# Mutating a minibinder against 6-carboxy-5,6,7,8-tetrahydropterin synthase

The target is 6-carboxy-5,6,7,8-tetrahydropterin synthase from Planctomycetota, possibly a single domain of it.

Target sequence: MSQTRSFAVDVTKDHLVFSAAHFITIGDDLCERLHGHNWRVAARVEGDLDGNGFVFDFIALRDELQKWVDRLDHRMLLPTQHRQISVEPDEKEVHVRYRDRRWVFPLEECVLLPIEQTTAELLASWIADQLIETLETSPLTSLSVKVEENFGQWATCRVEF

Starting minibinder, 90 residues: GLEEKLLELAKRLAATSDVEERNAIHREFSKLMRENKSAPKVVEKILKEAREKGDVALGKAALILAMTSYPGFEDESEEFEEFRKEFLSQ

Structure prediction before any mutation:
């Protein structure tokens, strides 16, 4: 039986925080009131060591992660794939509807996310997808993104390659 | 191919007001955008053709799908502001 080892790099920094508003639905009948969090983000990559004994360029990982954190910061997060919430942008605004409830936001204050709900889990999944699009993931065995919605409450999306 | 699929989804979005159906179309469009690096350029081609034909309903649907499926689309499309004014002001 051979022993296997894996190596990882974790990136978390004080600046990997975005302040954003959202609401989610629970079951078929409950939609939360609009509220916000200071969401913290961290990432972890695993892989074999390169010729210098490194798993990955953590500066590249941090910088790419910071890019997406900055895009979410100071925004209303809206799920464009939700079964019941309608999210409809026009030239200047985004019109949001859930049953008899309506919201209208300036377009520039929104992020329109291709996810079904703005849960910490699905935000982590979406951020992971963005990182995979831009990073050289071929040397990696996995990528994880975690999102902290409230202090101590982390959700993780792990992608294996 | 990819253009035909994206165009068909935009046409379907233009033809329906049902929230659940619209969001299913968004989901499928978003999957194609994620899986195909050329998709933003293909969407831009669809938008240019809609402009040439004066097909405002198609242009609006395609632009909404791009905006809701690819949060960086406004940065990658050189004519985004022109498309926005042209298709979403109506």
């Amino acid at each position: 039986m051979s022993q296997t080892r894996s190596f990882a790099v974790d990136v978390t920094k004080d600046h990997l925080v975005f302040s954003a508003a959202h609401f989610i639905t629970i079951g078929d009948d409950l939609c939360e009131r609009l509220h916000g969090h200071n969401w913290r983000v961290a990432a972890r990559v695993e892989g074999d060591l390169d010729g210098n004994g490194f798993v990955f360029d953590f500066i590249a990982l941090r910088d790419e992660l910071q890019k997406w954190v900055d895009r979410l910061d100071h925004r209303m997060l809206l799920p464009t794939q939700h079964r019941q919430i309608s999210v409809e942008p026009d030239e200047k605004e985004v019109h949001v509807r859930y049953r008899d409830r309506r919201w209208v936001f300036p377009l520039e204050e929104c992020v329109l996310l291709p996810i079904e709900q703005t849960t910490a889990e699905l935000l982590a999944s979406w951020i992971a997808d963005q990182l995979i699009e831009t990073l050289e993931t071929s040397p990696l065995t996995s990528l994880s993104v975690k999102v902290e919605e409230n202090f101590g409450q982390w959700a993780t999306c792990r992608v294996e390659f | 191919g990819l253009e035909e699929k994206l165009l068909e989804l935009a046409k379907r979005l233009a033809a329906t007001s049902d929230v659940e159906e619209r969001n299913a179309i968004h989901r499928e469009f978003s999957k194609l955008m994620r899986e195909n690096k050329s998709a933003p350029k293909v969407v831009e081609k669809i938008l240019k053709e809609a402009r040439e034909k004066g097909d405002v309903a198609l242009g609006k649907a395609a632009l909404i799908l791009a905006m809701t499926s690819y949060p960086g689309f406004e940065d990658e499309s050189e004519e985004f502001e022109e498309f926005r004014k042209e298709f979403l002001s109506q």

The site centres on the target's loops and strand from Thr80 to Glu91, flanked by Arg71, Leu107, Pro114 and Trp126. The binder meets it with helices 2, 4 and 5 and nearby loops. All structures and changes in binding here are computed predictions, not measurements.

Each round mutates the reference, meaning the best binder so far, which at first is the starting design.

## Round 1: Leu88→Val

Leu88, in the binder's C-terminal tail, rests against target Asp90 and Glu91 and shares a backbone hydrogen bond with Glu91. The valine variant is predicted to bind far more weakly. It has no reliable bound structure, so its contacts cannot be read. A shorter side chain that branches next to the backbone may fit this target loop poorly.

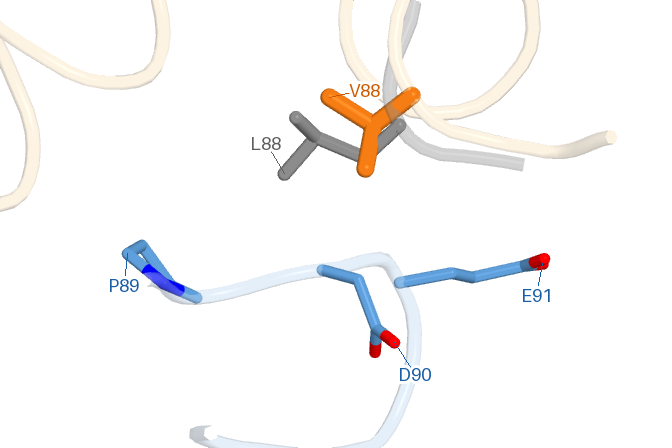
Leu88→Val beside target Pro89, Asp90 and Glu91, with the old side chain gray, the new one orange and target residues blue. Here and below, any dashes link polar atoms that lie close in one sampled model; some don't hold up in repeat predictions, and the text doesn't count them.

## Round 2: Phe73→Tyr

Binder Phe73 lies in the loop after helix 4 and makes no lasting contact with the target. Predicted binding is about the same, and the reference stays. Tyrosine does not engage the target either, so its added hydroxyl apparently finds no partner there.

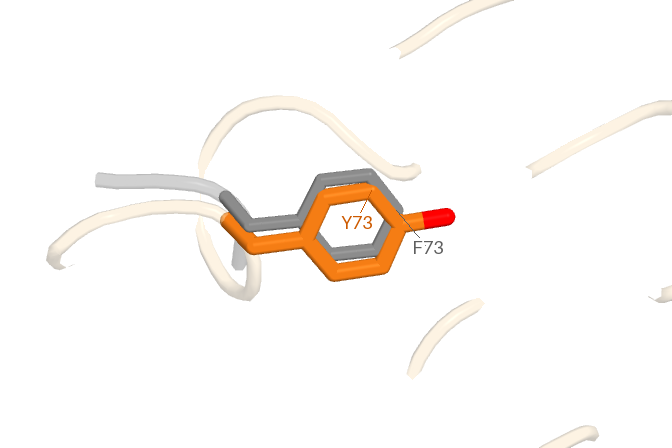
Phe73→Tyr, with no target residue near enough to draw.

## Round 3: Met67→Tyr/Ser89→Tyr

Met67, on binder helix 4, sits against target Pro89 and Leu107, while Ser89 at the binder's end only grazes target Glu91. The pair is predicted to bind far worse, and no dependable complex emerges. A rigid, hydroxyl-bearing ring may not fit where flexible methionine meets a nonpolar patch, but either mutation could be responsible.

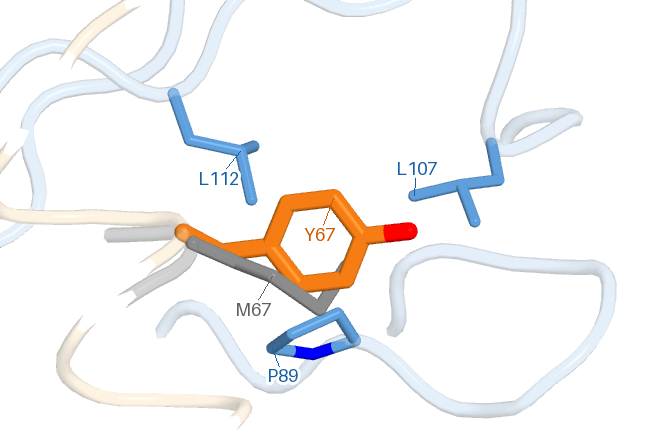
Met67→Tyr, overlaid on the earlier design's pose, with target Pro89, Leu107 and Leu112.

## Round 4: Ser69→Thr

Ser69, on binder helix 4, lightly brushes target Pro114. With threonine, the design is predicted to bind more weakly. The marginal contact persists, but on helix 2, binder Val19 loses target Ser86, and binder Asn23 loses its contact with target Gln81 and its hydrogen bond to the Ile85 backbone. The extra methyl group may nudge the binder enough to loosen that helix.

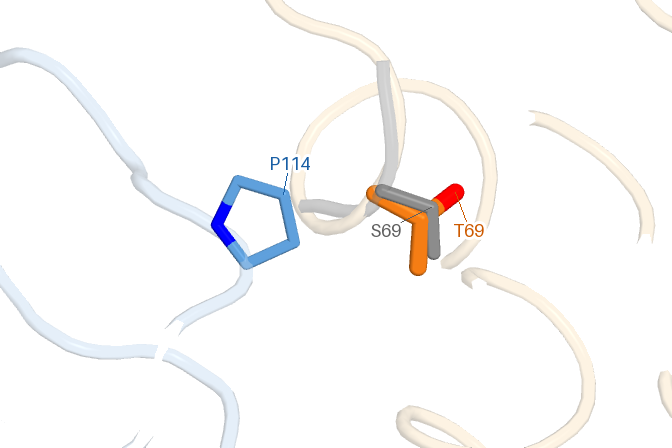
Ser69→Thr next to target Pro114.

## Round 5: Ser30→Glu/Ser69→Ala

Both binder serines skim target Pro114, and Ser30, on helix 2, also just reaches target Gln81. Predicted binding is much weaker, and the variant cannot be placed with confidence. A long, charged glutamate may crowd this spot, or the Ser69 hydroxyl may matter. The paired change cannot separate these explanations.

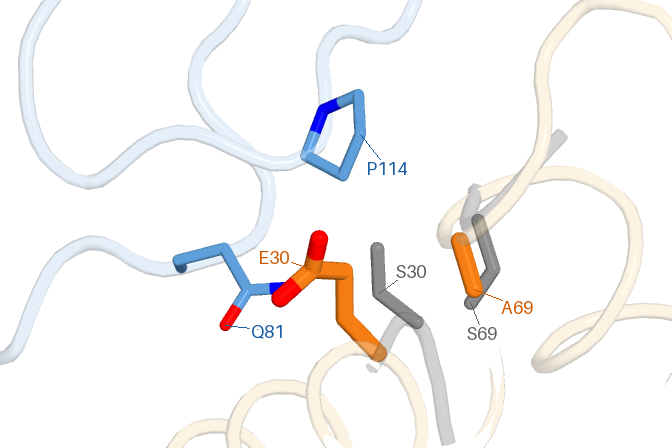
Ser30→Glu/Ser69→Ala with target Gln81 and Pro114.

## Round 6: Arg34→Val/Leu88→Tyr

Arg34, on binder helix 2, has only glancing contact with target Asp129 and Glu133. Binder Leu88 lies along target Asp90 and Glu91. The variant is predicted to bind about as well as the reference and is not kept.

Val34 has no stable target partner, and Tyr88 keeps the packing but not the backbone hydrogen bond. Along helix 2, binder His26 and Ser30 gain contacts while Val19 and Asn23 lose some, so the changes may offset one another.

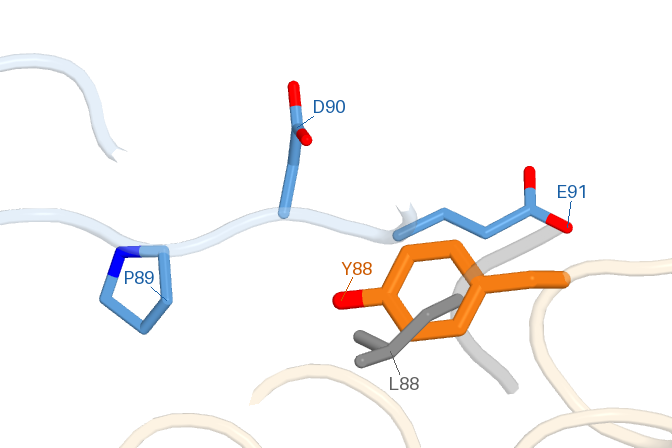
Leu88→Tyr, with the old binder overlaid on the new pose, near target Pro89, Asp90 and Glu91.

## Round 7: Arg22→Ala/Arg34→Lys

On binder helix 2, Arg22 forms a salt bridge with target Glu88, and Arg34 sits at the fringe of target Asp129 and Glu133. This combination is predicted to bind worse. Ala22 gives up the bridge, Lys34 makes a new one with Asp129, and binder Thr68 slips off target Pro89. Pairing with Glu88 may be worth more than pairing with Asp129, though neither mutation is tested alone.

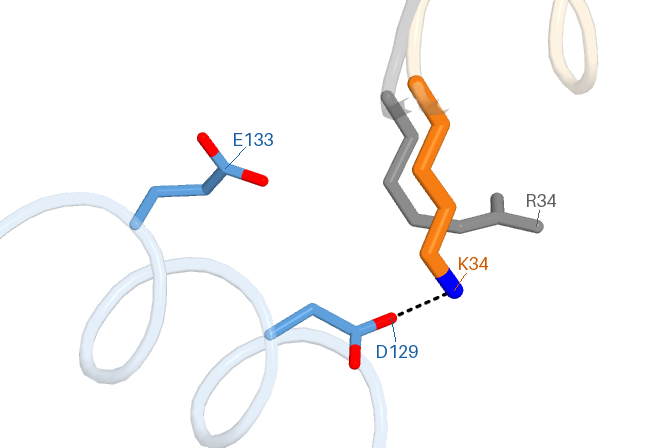
Arg34→Lys with target Asp129 and Glu133.

## Round 8: Gly72→Phe

Gly72, in the binder loop after helix 4, makes only faint contact with target Arg71. The variant is predicted to bind far more tightly and becomes the reference.

Phe72 packs against target Trp68, Arg71 and Val111. An indole ring, the aliphatic stem of arginine and a valine offer a largely nonpolar surface that glycine cannot cover, and burying it probably explains the gain. Helix 2 also adjusts: binder His26 gains target Thr80 and Gln81, while binder Val19, Arg22 and Asn23 lose target Ser86, Glu88 and Gln81, respectively.

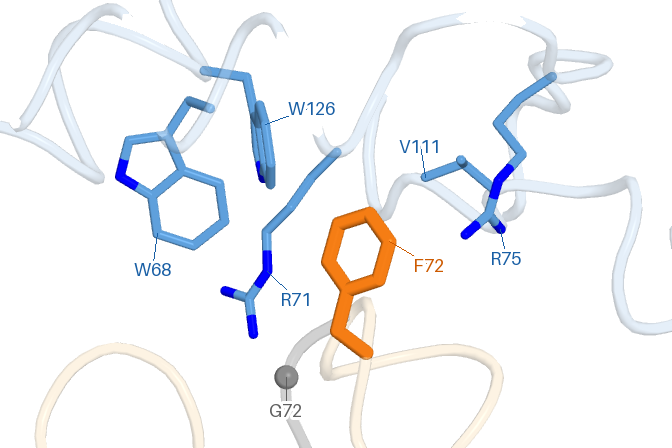
Gly72→Phe among target Trp68, Arg71, Arg75, Val111 and Trp126.

## Round 9: Ile64→Thr/Arg84→Lys

Ile64, on binder helix 4, now just brushes target Pro89. Arg84, on binder helix 5, leans on target Glu91 and hydrogen-bonds to its backbone. The pair is predicted to bind better, and both mutations join Phe72 in the reference.

Thr64 makes no consistent target contact here. Lys84 preserves the Glu91 interactions and also reaches target Leu107. That added packing is a plausible cause, but the credit cannot be assigned to either mutation.

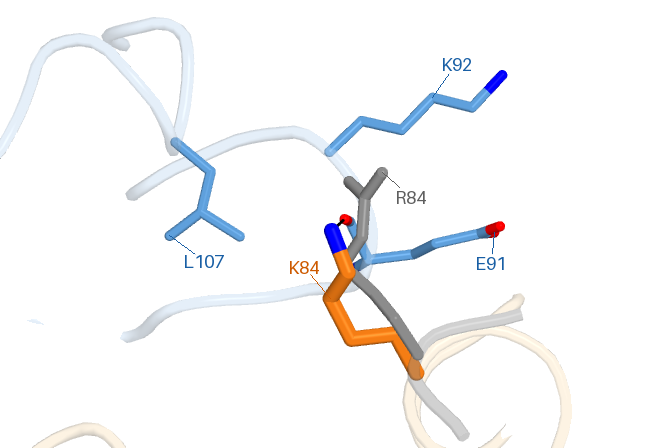
Arg84→Lys with target Glu91, Lys92 and Leu107.

## Round 10: Lys84→Asn

Binder Lys84 touches target Glu91 and Leu107 and donates a hydrogen bond to the Glu91 backbone. The asparagine variant is predicted to bind more weakly, so lysine stays. Asn84 holds on to Glu91 but loses Leu107, while binder Leu88 regains its backbone bond to Glu91. Side-chain reach seems to matter here, beyond hydrogen bonding alone.

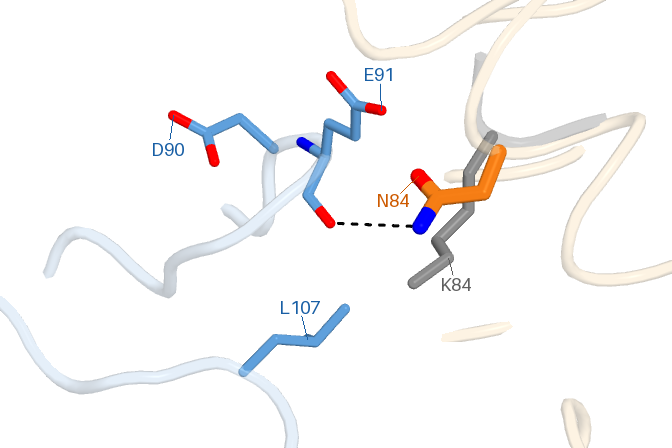
Lys84→Asn with target Asp90, Glu91 and Leu107.

## Round 11: Lys85→Glu

Lys85, on binder helix 5, only just meets target Glu91. Predicted binding is essentially unchanged, and the mutation is not adopted. Glu85 is equally peripheral. Reversing a charge near an acidic residue could be costly, but these side chains are probably too loosely associated for it to count.

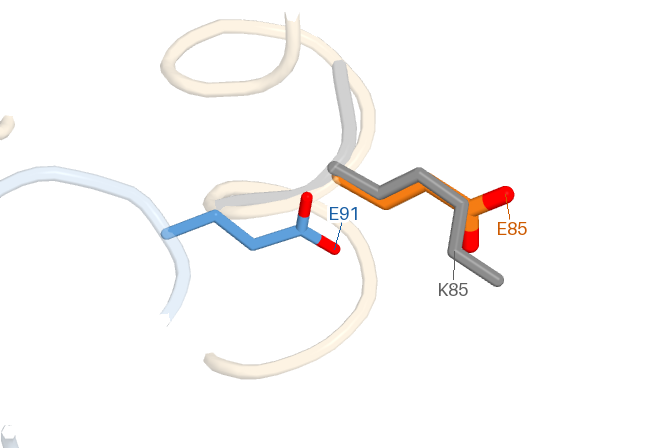
Lys85→Glu near target Glu91.

## Round 12: Glu35→Asp/Lys85→Ala

Glu35, on binder helix 2, has no persistent target contact, and binder Lys85 grazes target Glu91. The variant is predicted to bind much as the reference does, which stays in place. Asp35 remains unengaged and Ala85 remains marginal, suggesting that neither position carries much of the interface. A salt bridge from binder Arg27 to target Glu116 disappears at no evident cost.

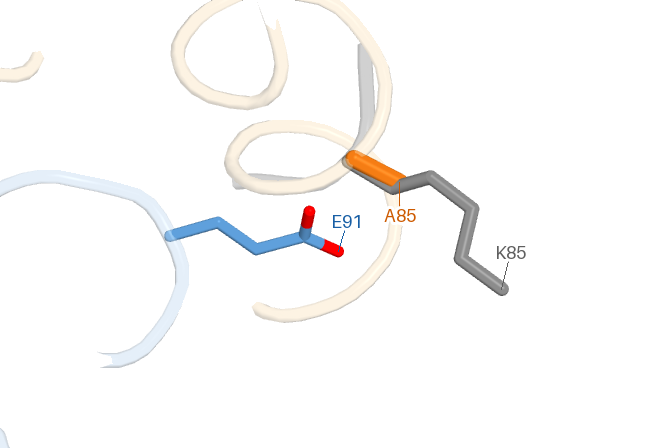
Lys85→Ala near target Glu91.

## Round 13: His26→Lys

His26, on binder helix 2, lies against target Thr80 and Gln81. With lysine, the design is predicted to bind more tightly, and it becomes the reference.

Lys26 trades those contacts for a salt bridge with target Glu88 and a hydrogen bond to the target Val87 backbone. Its flexible chain and charged tip seem well suited to a strand offering a carbonyl beside a carboxylate. Nearby, binder Val19 settles onto target Gln84 and Ser86, and binder Glu20 onto target Arg83.

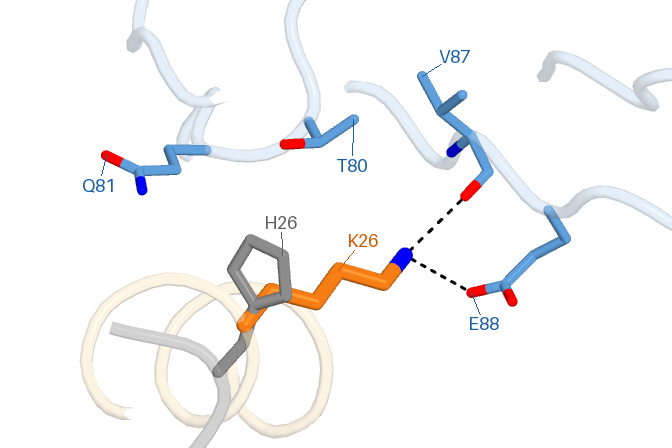
His26→Lys with target Thr80, Gln81, Val87 and Glu88.

## Round 14: Leu88→Phe

In the binder's tail, Leu88 contacts target Asp90 and Glu91 and bonds to the latter backbone to backbone. The change leaves predicted binding about level, and leucine is retained. Like tyrosine earlier, Phe88 keeps the packing without the hydrogen bond. That bond therefore looks dispensable, and valine's predicted loss more likely reflects its size or branching.

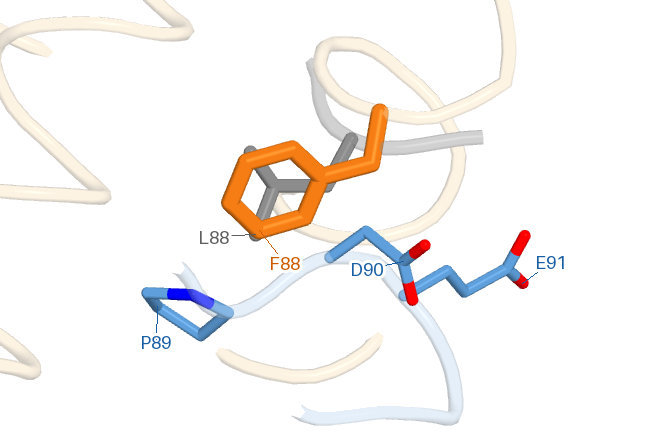
Leu88→Phe beside target Pro89, Asp90 and Glu91.

## Round 15: Arg22→Lys/Asn23→Glu

In the current reference, binder Arg22 again pairs with target Glu88, and binder Asn23 hydrogen-bonds to the backbone of target His82 and Ile85. The double mutant is predicted to bind worse.

Lys22 holds no steady contact, Glu23 merely skims target Thr80 and His82, and binder Val19 and Glu20 lose their packing. Lysine has less reach than arginine, and a glutamate side chain cannot donate hydrogen bonds as asparagine's amide does. Either change could unseat this end of helix 2.

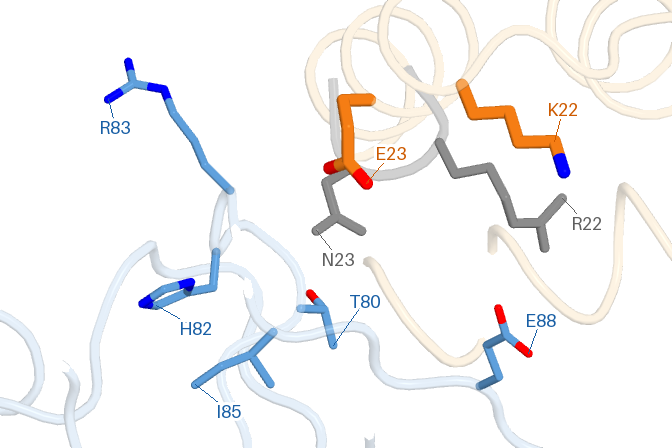
Arg22→Lys/Asn23→Glu with target Thr80, His82, Arg83, Ile85 and Glu88.

## Round 16: Lys26→Leu

Binder Lys26 engages target Glu88 and the Val87 backbone. With leucine there, the design is predicted to bind more weakly. Leu26 falls back on target Thr80 and Gln81, as histidine did, and binder Val19 and Glu20 lose their packing, although binder Ser30 gains a hydrogen bond to Gln81. This supports the idea that lysine's charged tip is what counts.

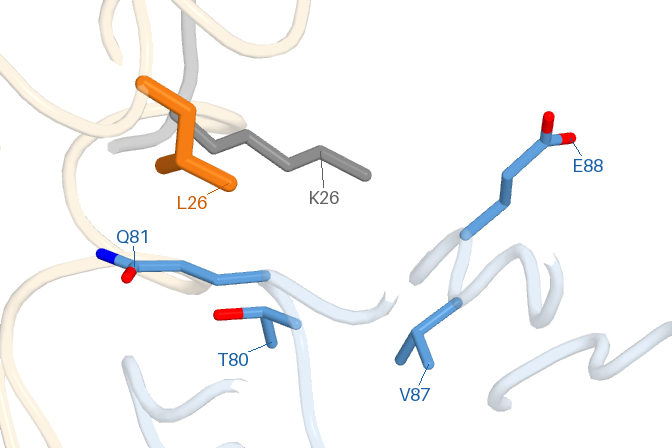
Lys26→Leu with target Thr80, Gln81, Val87 and Glu88.

## Round 17: Met67→Phe/Pro71→Thr

Binder Met67 covers target Pro89 and Leu107, and Pro71, in the following binder loop, nestles against target Leu113, Pro114 and Trp126. The variant is predicted to bind worse.

Phe67 keeps methionine's partners. Thr71 retains Trp126 and adds a hydrogen bond to the target Leu112 backbone, but loses Leu113 and Pro114. Giving up proline's nonpolar fit and rigidity may outweigh the new bond, although the ring at position 67 could also contribute.

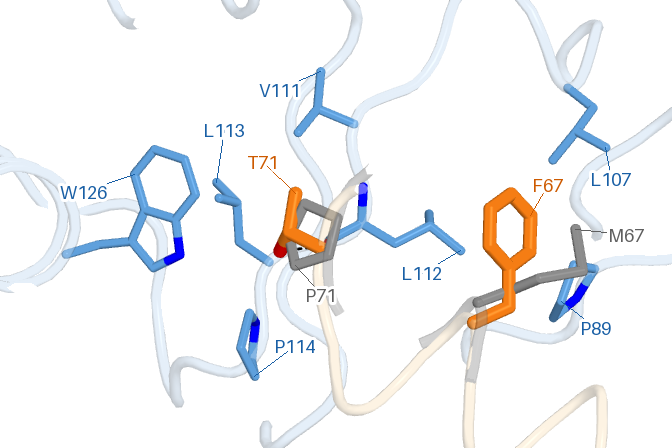
Met67→Phe/Pro71→Thr with target Pro89, Leu107, Leu112, Leu113, Pro114 and Trp126.

## Round 18: Asp75→Glu

Asp75, in a binder loop, forms a salt bridge with target Arg71. Predicted binding hardly moves, and the reference stands. Glu75 makes the same bridge, suggesting that the loop accommodates either length of acidic side chain.

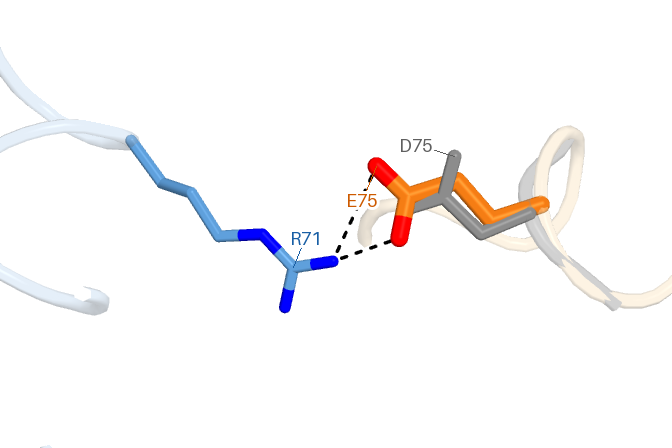
Asp75→Glu beside target Arg71.

## The resulting design

The best design is the reference from round 13, carrying His26→Lys/Ile64→Thr/Gly72→Phe/Arg84→Lys. It is predicted to bind far more tightly than the starting design, and its interface is modelled with confidence.

Final sequence: GLEEKLLELAKRLAATSDVEERNAIKREFSKLMRENKSAPKVVEKILKEAREKGDVALGKAALTLAMTSYPFFEDESEEFEEFKKEFLSQ

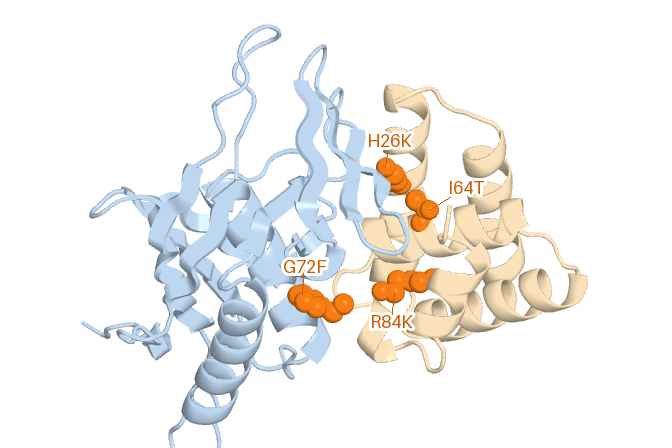
The whole final complex, with the target pale blue, the binder pale orange and side chains that differ from the start as orange spheres.

## What this target wants from a binder

The predictions favor nonpolar coverage from binder helix 4 and the loop after it. The largest predicted gain comes from an aromatic ring at binder position 72, against target Trp68, Arg71 and Val111. Beside it, binder Pro71 covers target Leu113, Pro114 and Trp126, while binder Thr64, Met67 and Thr68 gather around target Pro89. Either acidic residue serves at binder position 75, opposite target Arg71.

Along helix 2, they favor specific polar partners: binder Lys26 and Arg22 for target Glu88, and binder Asn23 and Arg27 for the backbone of the target loop from Gln81 to Ile85. Near the binder's C terminus, lysine is preferred to asparagine at position 84, although its contacts do not persist in the final model. Position 88 accepts leucine or an aromatic ring, and positions 35, 73 and 85 appear indifferent to the changes tried.

The predictions disfavor valine at binder position 88, threonine at 69 and leucine at 26. With less certainty, because the mutations come in pairs, they also argue against aromatic rings at 67, glutamate at 30, and replacing the binder's Arg22, Asn23 or Pro71.